A minibinder at the helical face of an Aliivibrio HPt domain

The starting design is an 89-residue minibinder that lays its second and third helices against a mostly helical surface of an HPt domain-containing protein from Aliivibrio. All structures and changes in binding described here are computed predictions, unconfirmed by measurement.

Target sequence: MINISILEEMFDGDKDILRQLFELYLEEHSTLSDTINEQYKNNKLPELFRTFHTLYGALSNLCEEDILPLIKAIEANAKNHETPPQHSIDSVIAELAKIKQQMTDYLND

Starting design: SPAQDAAEFAELEALLEEFEEEFEALLEELGLSDEAVSDMHAWFDAFAKTSKRLFKLLARKGNKNALAFTKKYARGLFKFIKKKAREAQ

A model of the two together, with the target as the first chain:
């Protein structure tokens, strides 16, 4: 999950910065889970590596720290031409849904 | 105005370039593993991209404070990125 408390502290409680960031994220990443599923099902390991490498940076940017080790493990699998475990992919997709819900709840508040 | 938006965007790009130069010097000083440096580069790249997109979004909406807003975001997050780089040492 993203750490909203750290994000708010970082910007001196300016909720409007977070609202704009979350709107931008949701606008840009609406199809991310579909992209991951397509790459995984078709064993597109170079593409999967690049997707997860970018995701690592994006989640770090949002102060997410819970699944970053799993993302790095998936990167390592893909880099070594090894198919990541299905459950690892499922866990990342589930976490992306939770992050989307956190942002949606914040925007509706 | 488009001319003012272009000038403000160029100012943001200059700030991000200054941050990038400062960050590369910090990473060299810290001597992190190649993997940690790669992770920090991915994070910085995402941060810089988000900063530019945030400015463009706000400018498109006619927000007169787009540059100031985006610079507040960029300074706050860059400070946090540097903190995490030092913690990874």
């Amino acid at each position: 999950m993203i750490n909203i408390s750290i994000l708010e502290e970082m910007f001196d409680g300016d909720k409007d910065i977070l609202r704009q960031l979350f709107e931008l994220y949701l606008e840009e990443h609406s199809t991310l889970s579909d992209t991951i599923n397509e790459q995984y099902k078709n064993n597109k390991l170079p593409e999967l590596f690049r997707t997860f490498h970018t995701l690592y940076g994006a989640l770090s940017n949002l102060c997410e720290e819970d699944i970053l080790p799993l993302i790095k493990a998936i990167e390592a699998n893909a880099k070594n031409h090894e198919t990541p475990p299905q459950h690892s992919i499922d866990s990342v997709i589930a976490e992306l849904a939770k992050i989307k819900q956190q942002m949606t709840d914040y925007l509706n508040d | 105005s488009p001319a003012q938006d272009a000038a403000e965007f160029a100012e943001l790009e200059a700030l991000l370039e200054e941050f990038e130069e400062e960050f590369e010097a910090l990473l060299e000083e810290l001597g992190l593993s190649d993997e940690a440096v790669s992770d920090m580069h991915a994070w910085f790249d995402a941060f810089a991209k988000t900063s530019k997109r945030l400015f463009k979004l706000l400018a498109r909406k006619g927000n007169k404070n787009a540059l100031a807003f985006t610079k507040k975001y960029a300074r706050g997050l860059f400070k946090f990125i540097k903190k995490k780089a030092r913690e990874a040492q």

Binder helix 2 runs the length of the site. At one end, its E35 and D39 form salt bridges with target K72. In the middle, binder A42, W43 and A46 lie against target H53, G57, S60 and N61. Farther along, binder R53, L54, L58 and K61 meet the target helix that carries Q20, E23, L24 and E28. Helix 3 sets F69, Y73, L77 and F80 over a largely nonpolar target patch that includes M10, F11, I17 and L21, while binder K72 pairs with target D14. Each mutant is made from, and compared with, the best design so far, here called the template.

K61Y, near the end of binder helix 2, is computed to be neutral. The lysine forms a hydrogen bond with target Q20 and a salt bridge with E23, whereas the tyrosine finds no lasting partner. These polar links may be worth little on balance, as is common where water competes for them. The template keeps its lysine.

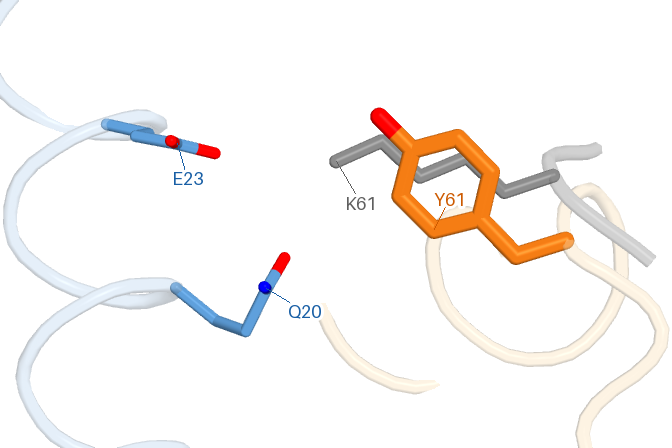
K61Y beside target Q20 and E23, with the old side chain in gray, the new one in orange and target residues in blue. Here and below, any dashes link polar atoms that lie close in one sampled model; the discussion ignores those that don't recur across predictions.

A42Y, also in helix 2, is computed to be unfavorable. The alanine rests against target H53. The tyrosine extends that contact to Y56 and G57 and hydrogen-bonds to the H53 backbone, but binder E35 loses its packing against target K72, and binder D39 loses its own against target Y56. The ring probably gains its place at the expense of the neighboring fit.

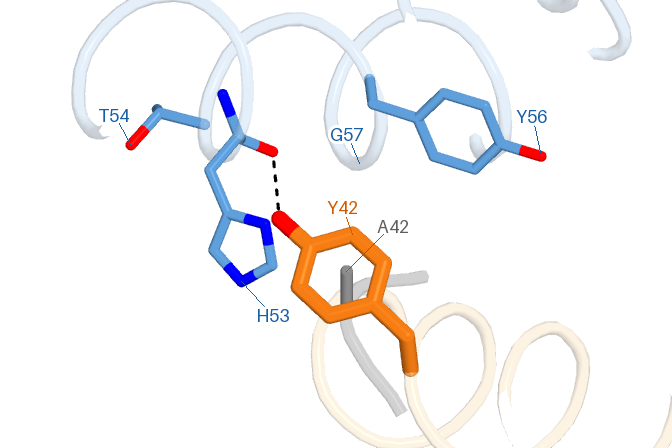
A42Y with target H53, T54, Y56 and G57.

In helix 3, F69I is computed to make little difference. The phenylalanine spans target D16, I17 and Q20, while the isoleucine reaches only I17, and binder L54 also slips away from target Q20. The broader reach of the ring apparently brings little net benefit. The substitution is not retained.

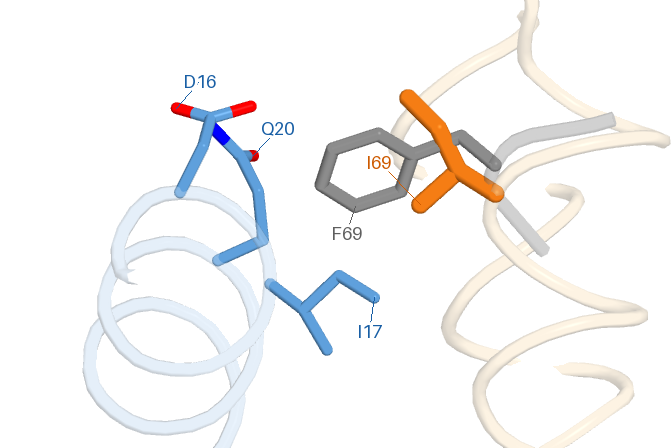
F69I with target D16, I17 and Q20.

The computed effect of T50W, in the middle of helix 2, is unfavorable. The threonine only grazes target L21, L24 and N61, whereas the tryptophan presses against L21, L24, Y25, A58 and L62. Meanwhile, distant binder E35 loses its packing against target K72. Although the surroundings suit a nonpolar group, the indole may be too large to let the helix settle.

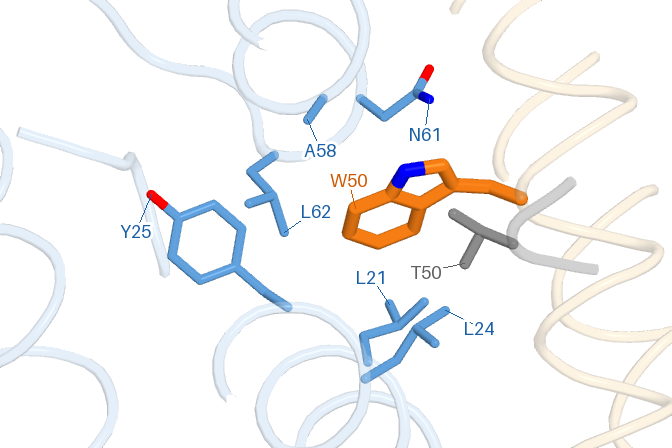
T50W with target L21, L24, Y25, A58, N61 and L62.

The helix 2 mutant F47N is computed to be unfavorable. Both side chains make only glancing contact with target N61, but in the mutant, binder Y73 no longer lies against target I17. This suggests an indirect role for the phenylalanine, perhaps in bracing the binder's helices, which a small polar amide would do poorly.

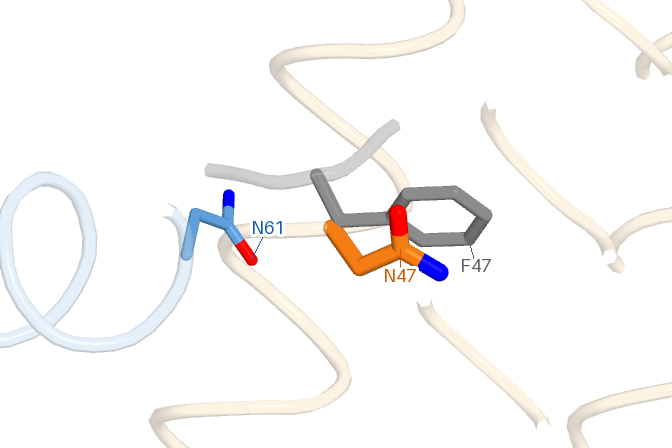
F47N with target N61.

F69M, in helix 3, is computed to be strongly favorable, and this mutant becomes the template. The methionine stays against target D16 and I17 and gives up Q20, while binder L57 gains contact with target L24. A flexible, unbranched chain may adapt to this spot better than a rigid ring or a branched isoleucine, allowing the adjacent helix to seat more closely.

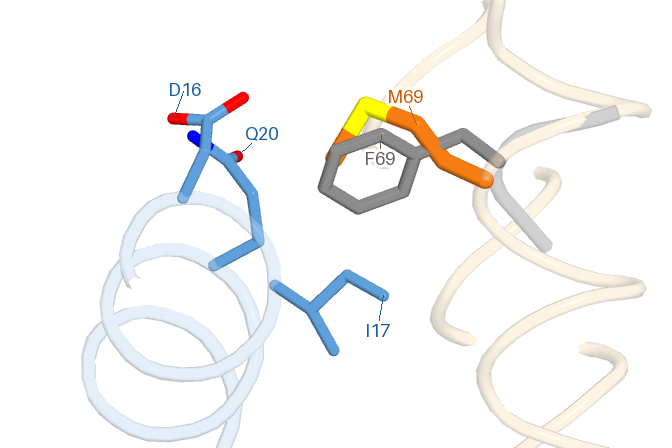
F69M with target D16, I17 and Q20.

Farther along helix 3, F80W is computed to be neutral. In the template, the phenylalanine touches target M10 and C63. The tryptophan keeps both and adds I6, but a hydrogen bond between binder T50 and target N61 disappears. Gain and loss may cancel, and the phenylalanine stays.

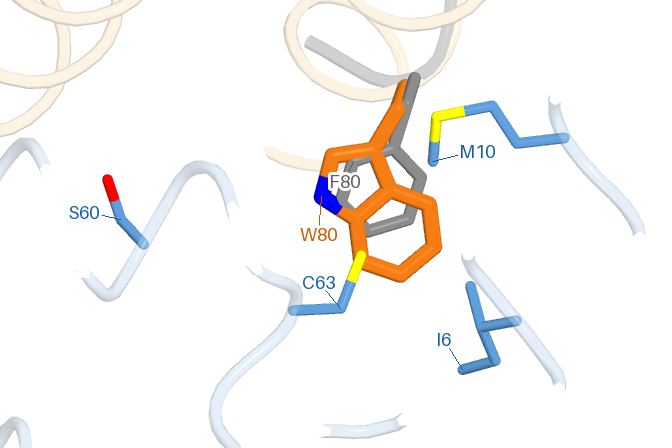
F80W with target I6, M10, S60 and C63.

L58F, in helix 2, leaves computed binding about where it is. The leucine lies against target Q20, and the phenylalanine reaches I17 as well. Elsewhere, binder K84 gains a salt bridge with target E65. The contacts do not explain why these additions bring no advantage, and the template is unchanged.

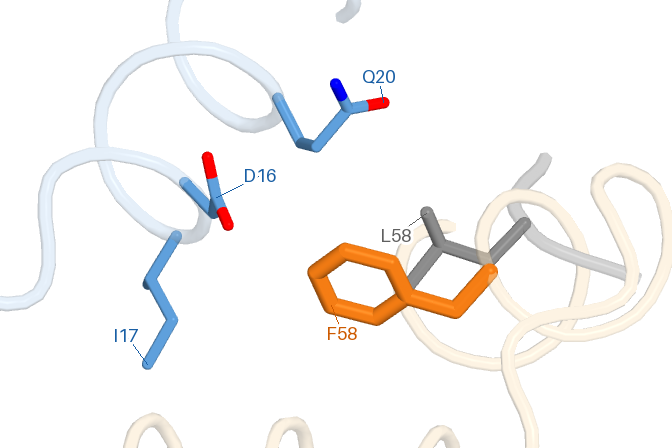
L58F with target D16, I17 and Q20.

One turn earlier in helix 2, L54A is computed to be strongly unfavorable. The template's leucine fits against target Q20 and L24, whereas the alanine scarcely reaches L24. Binder Y73 also loses contact with target I17. Trimming the side chain to a methyl group probably leaves a gap in the nonpolar packing and loosens the fit of helix 3 as well.

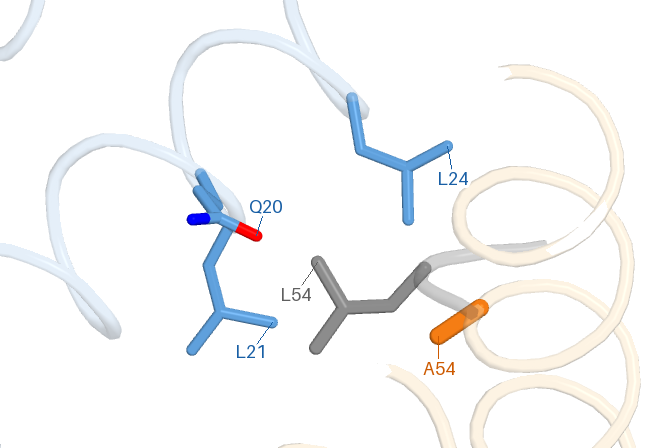
L54A with target Q20, L21 and L24.

K61F, in helix 2, is computed to be unfavorable. The hydrogen bond to target Q20 and the salt bridge to E23 are lost, and the ring makes no persistent contact in return. Tyrosine gives up the same links without penalty, so their loss is an incomplete explanation. A wholly nonpolar group may be less well tolerated here, although the two mutants also come from different templates.

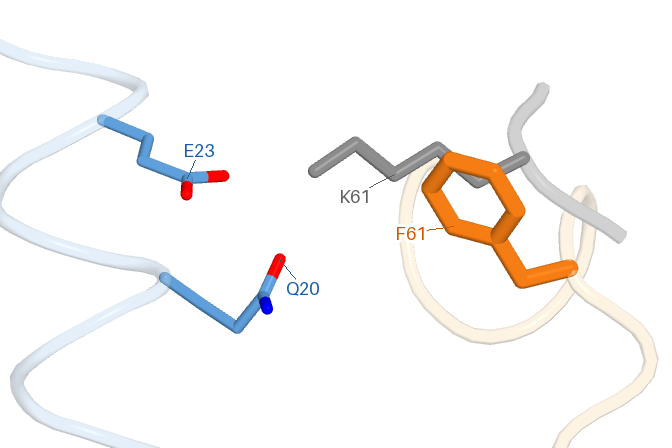
K61F with target Q20 and E23.

For K72M, in binder helix 3, the computed change is unfavorable. The lysine lays its hydrocarbon stem against target I17 and offers its charge to D14, in a target loop. Methionine preserves the I17 contact but cannot form the salt bridge. Because the two side chains are similar in shape, the result points to the charge as the useful feature.

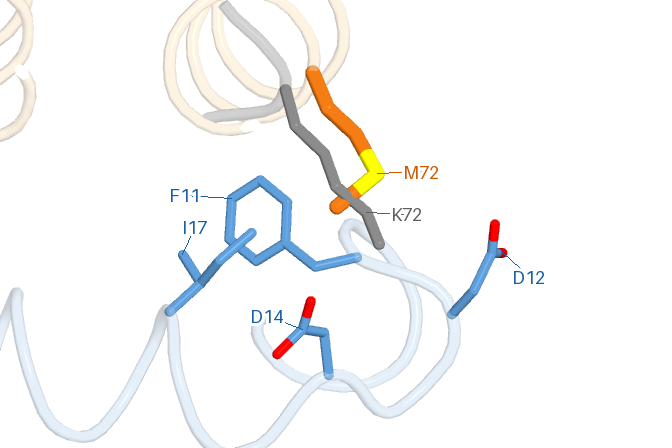
Binder K72M with target F11, D12, D14 and I17.

F47I, in helix 2, is computed to be unfavorable. Like the phenylalanine, the isoleucine merely brushes target N61, and binder L77 even gains contact with target F11, so the interface does not account for the result. With both a polar and an aliphatic replacement faring worse, the size or shape of the ring probably matters within the binder itself.

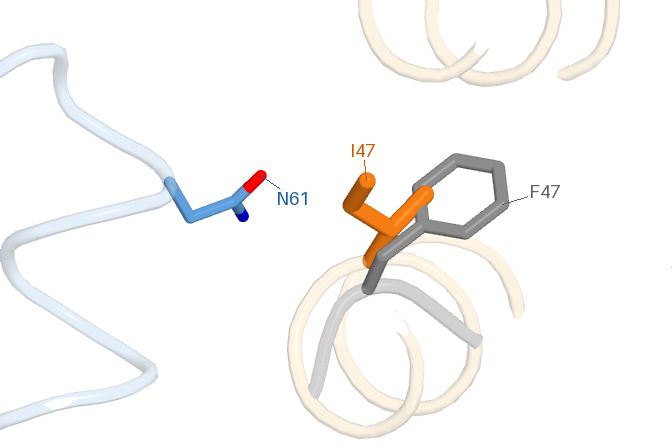
F47I with target N61.

The helix 2 substitution R53N is computed to be favorable and joins F69M in the template. The arginine lies along target L24 and E28 and forms a salt bridge with the latter. The asparagine keeps the L24 contact and meets E28 through a hydrogen bond. A short amide may satisfy the carboxylate at a lower cost in lost motion and displaced water than a long charged chain.

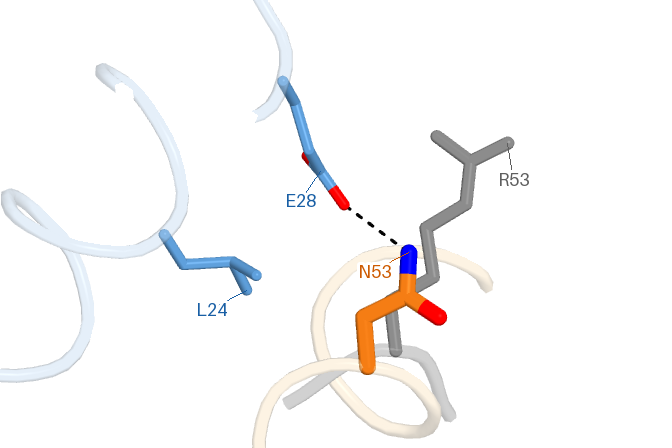
Binder R53N with target L24 and E28.

W43M, earlier in helix 2, is computed to be favorable and is carried forward. The tryptophan lies across target S60 and N61. The methionine remains against S60 and engages N61 through a backbone hydrogen bond, while binder F80 loses contact with target I6. The slimmer side chain plausibly lets the main chain approach closely enough to make that bond.

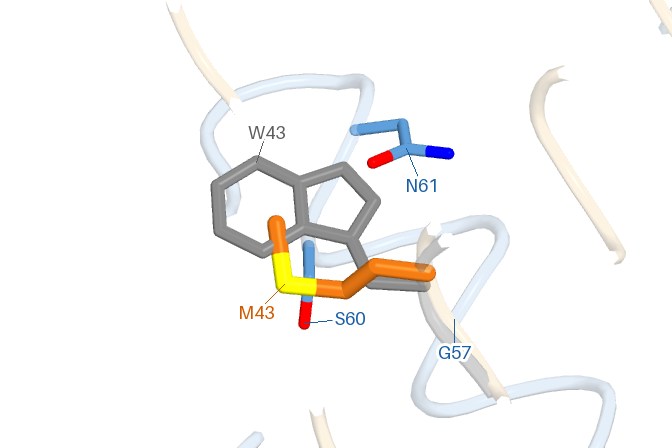
W43M with target G57, S60 and N61.

Late in helix 3, I81Y is computed to be unfavorable. The isoleucine hardly meets target N61. The tyrosine rests against it and forms hydrogen bonds with its side chain and with the backbone of target S60 and N61. These added contacts do not explain the outcome; burying polar groups or accommodating the ring may cost more than the bonds return.

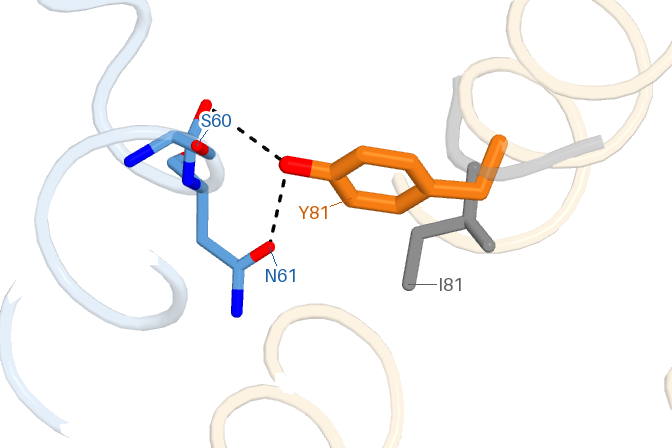
I81Y with target S60 and N61.

The computed effect of L77V, in helix 3, is neutral. The leucine touches target M10 and N61, and the valine keeps N61 while exchanging M10 for F11. One nonpolar partner seems to serve about as well as the other. The template retains leucine.

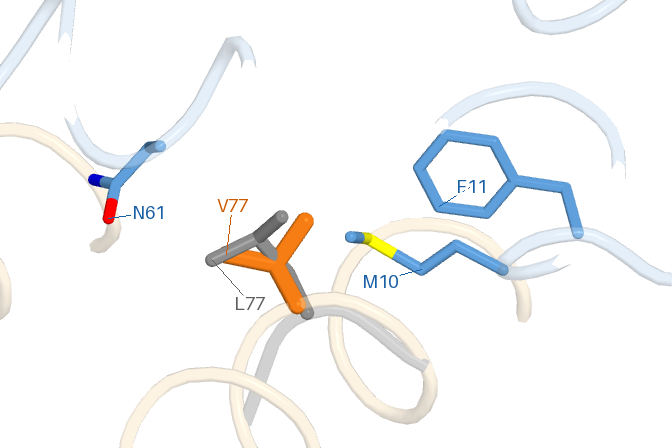
L77V with target M10, F11 and N61.

K61Q, in helix 2, is computed to have little effect and is not adopted. The glutamine only skims target Q20 and E23, in place of the lysine's hydrogen bond and salt bridge. Taken with the tyrosine and phenylalanine mutants, this suggests that the charge is dispensable as long as the side chain ends in a polar group.

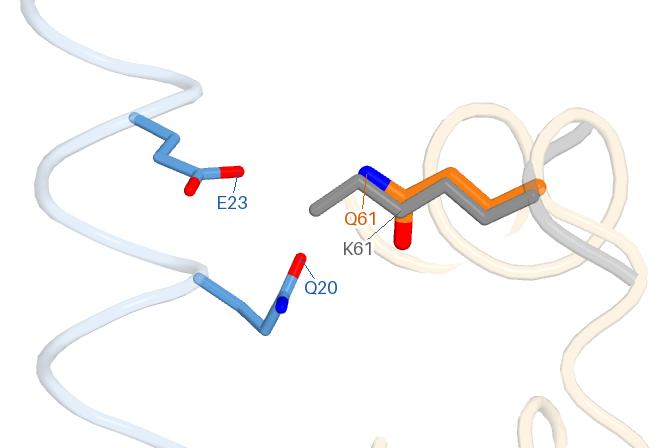
K61Q with target Q20 and E23.

Near the start of helix 2, S38A is computed to be neutral. Serine and alanine both sit at the fringe of target H53, so the hydroxyl appears to add little to recognition. The serine remains in the template.

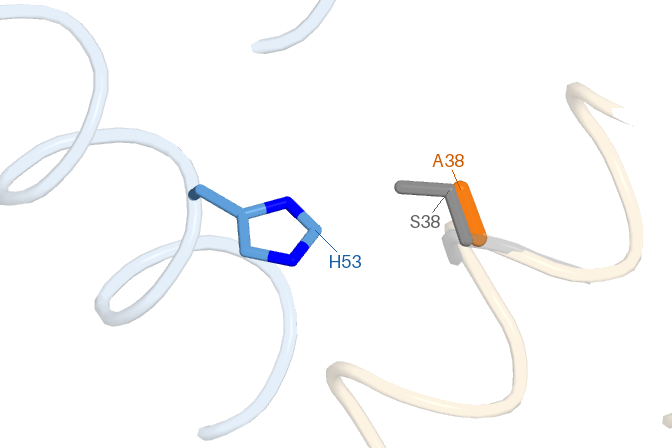
S38A with target H53.

F80L, in helix 3, is computed to leave binding essentially unchanged and is not kept. The leucine holds on to target M10 but lacks the ring's contact with C63, while binder K72 gains a hydrogen bond to the backbone of target F11. Since tryptophan is also tolerated, a sizable nonpolar group against M10 may be all this position needs.

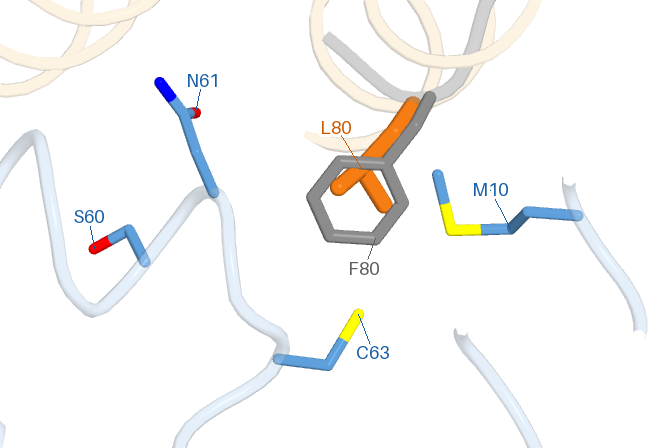
F80L with target M10, S60, N61 and C63.

The best design of the series carries W43M, R53N and F69M. Relative to the start, it is computed to be strongly favorable, and its interface is predicted with confidence.

Final design: SPAQDAAEFAELEALLEEFEEEFEALLEELGLSDEAVSDMHAMFDAFAKTSKNLFKLLARKGNKNALAMTKKYARGLFKFIKKKAREAQ

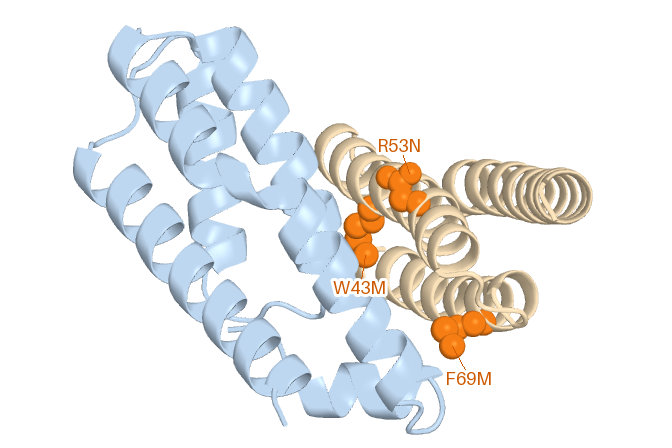
The final complex, with the target in pale blue, the binder in pale orange and the side chains changed by W43M, R53N and F69M as orange spheres.

For this target, the predictions favor a binder that covers the nonpolar surface formed by target M10, F11, I17, L21 and L24 with well-fitted side chains. Binder position 54 needs the bulk of a residue such as leucine near target Q20 and L24, and position 69 does best with a flexible methionine against target D16 and I17. Binder L57, Y73, L77 and F80 complete this cover, with some latitude in nonpolar size at 77 and 80. Methionine is preferred to tryptophan at binder position 43, beside target S60 and N61, and binder F47 is best kept despite its marginal contact with the target.

Among the polar contacts, the predictions favor a positive charge at binder position 72 facing target D14, and a short amide at position 53 facing target E28. Binder position 61 accepts several side chains with polar ends. The final model also pairs binder E35 and D39 with target K72, and binder R60 with target E27, although no mutant tests these residues directly. The changes to avoid are large aromatic groups at binder positions 42, 50 and 81, phenylalanine at 61, truncation at 54, and loss of the ring at 47 or the charge at 72. On this surface, added contacts alone are a poor guide to predicted binding.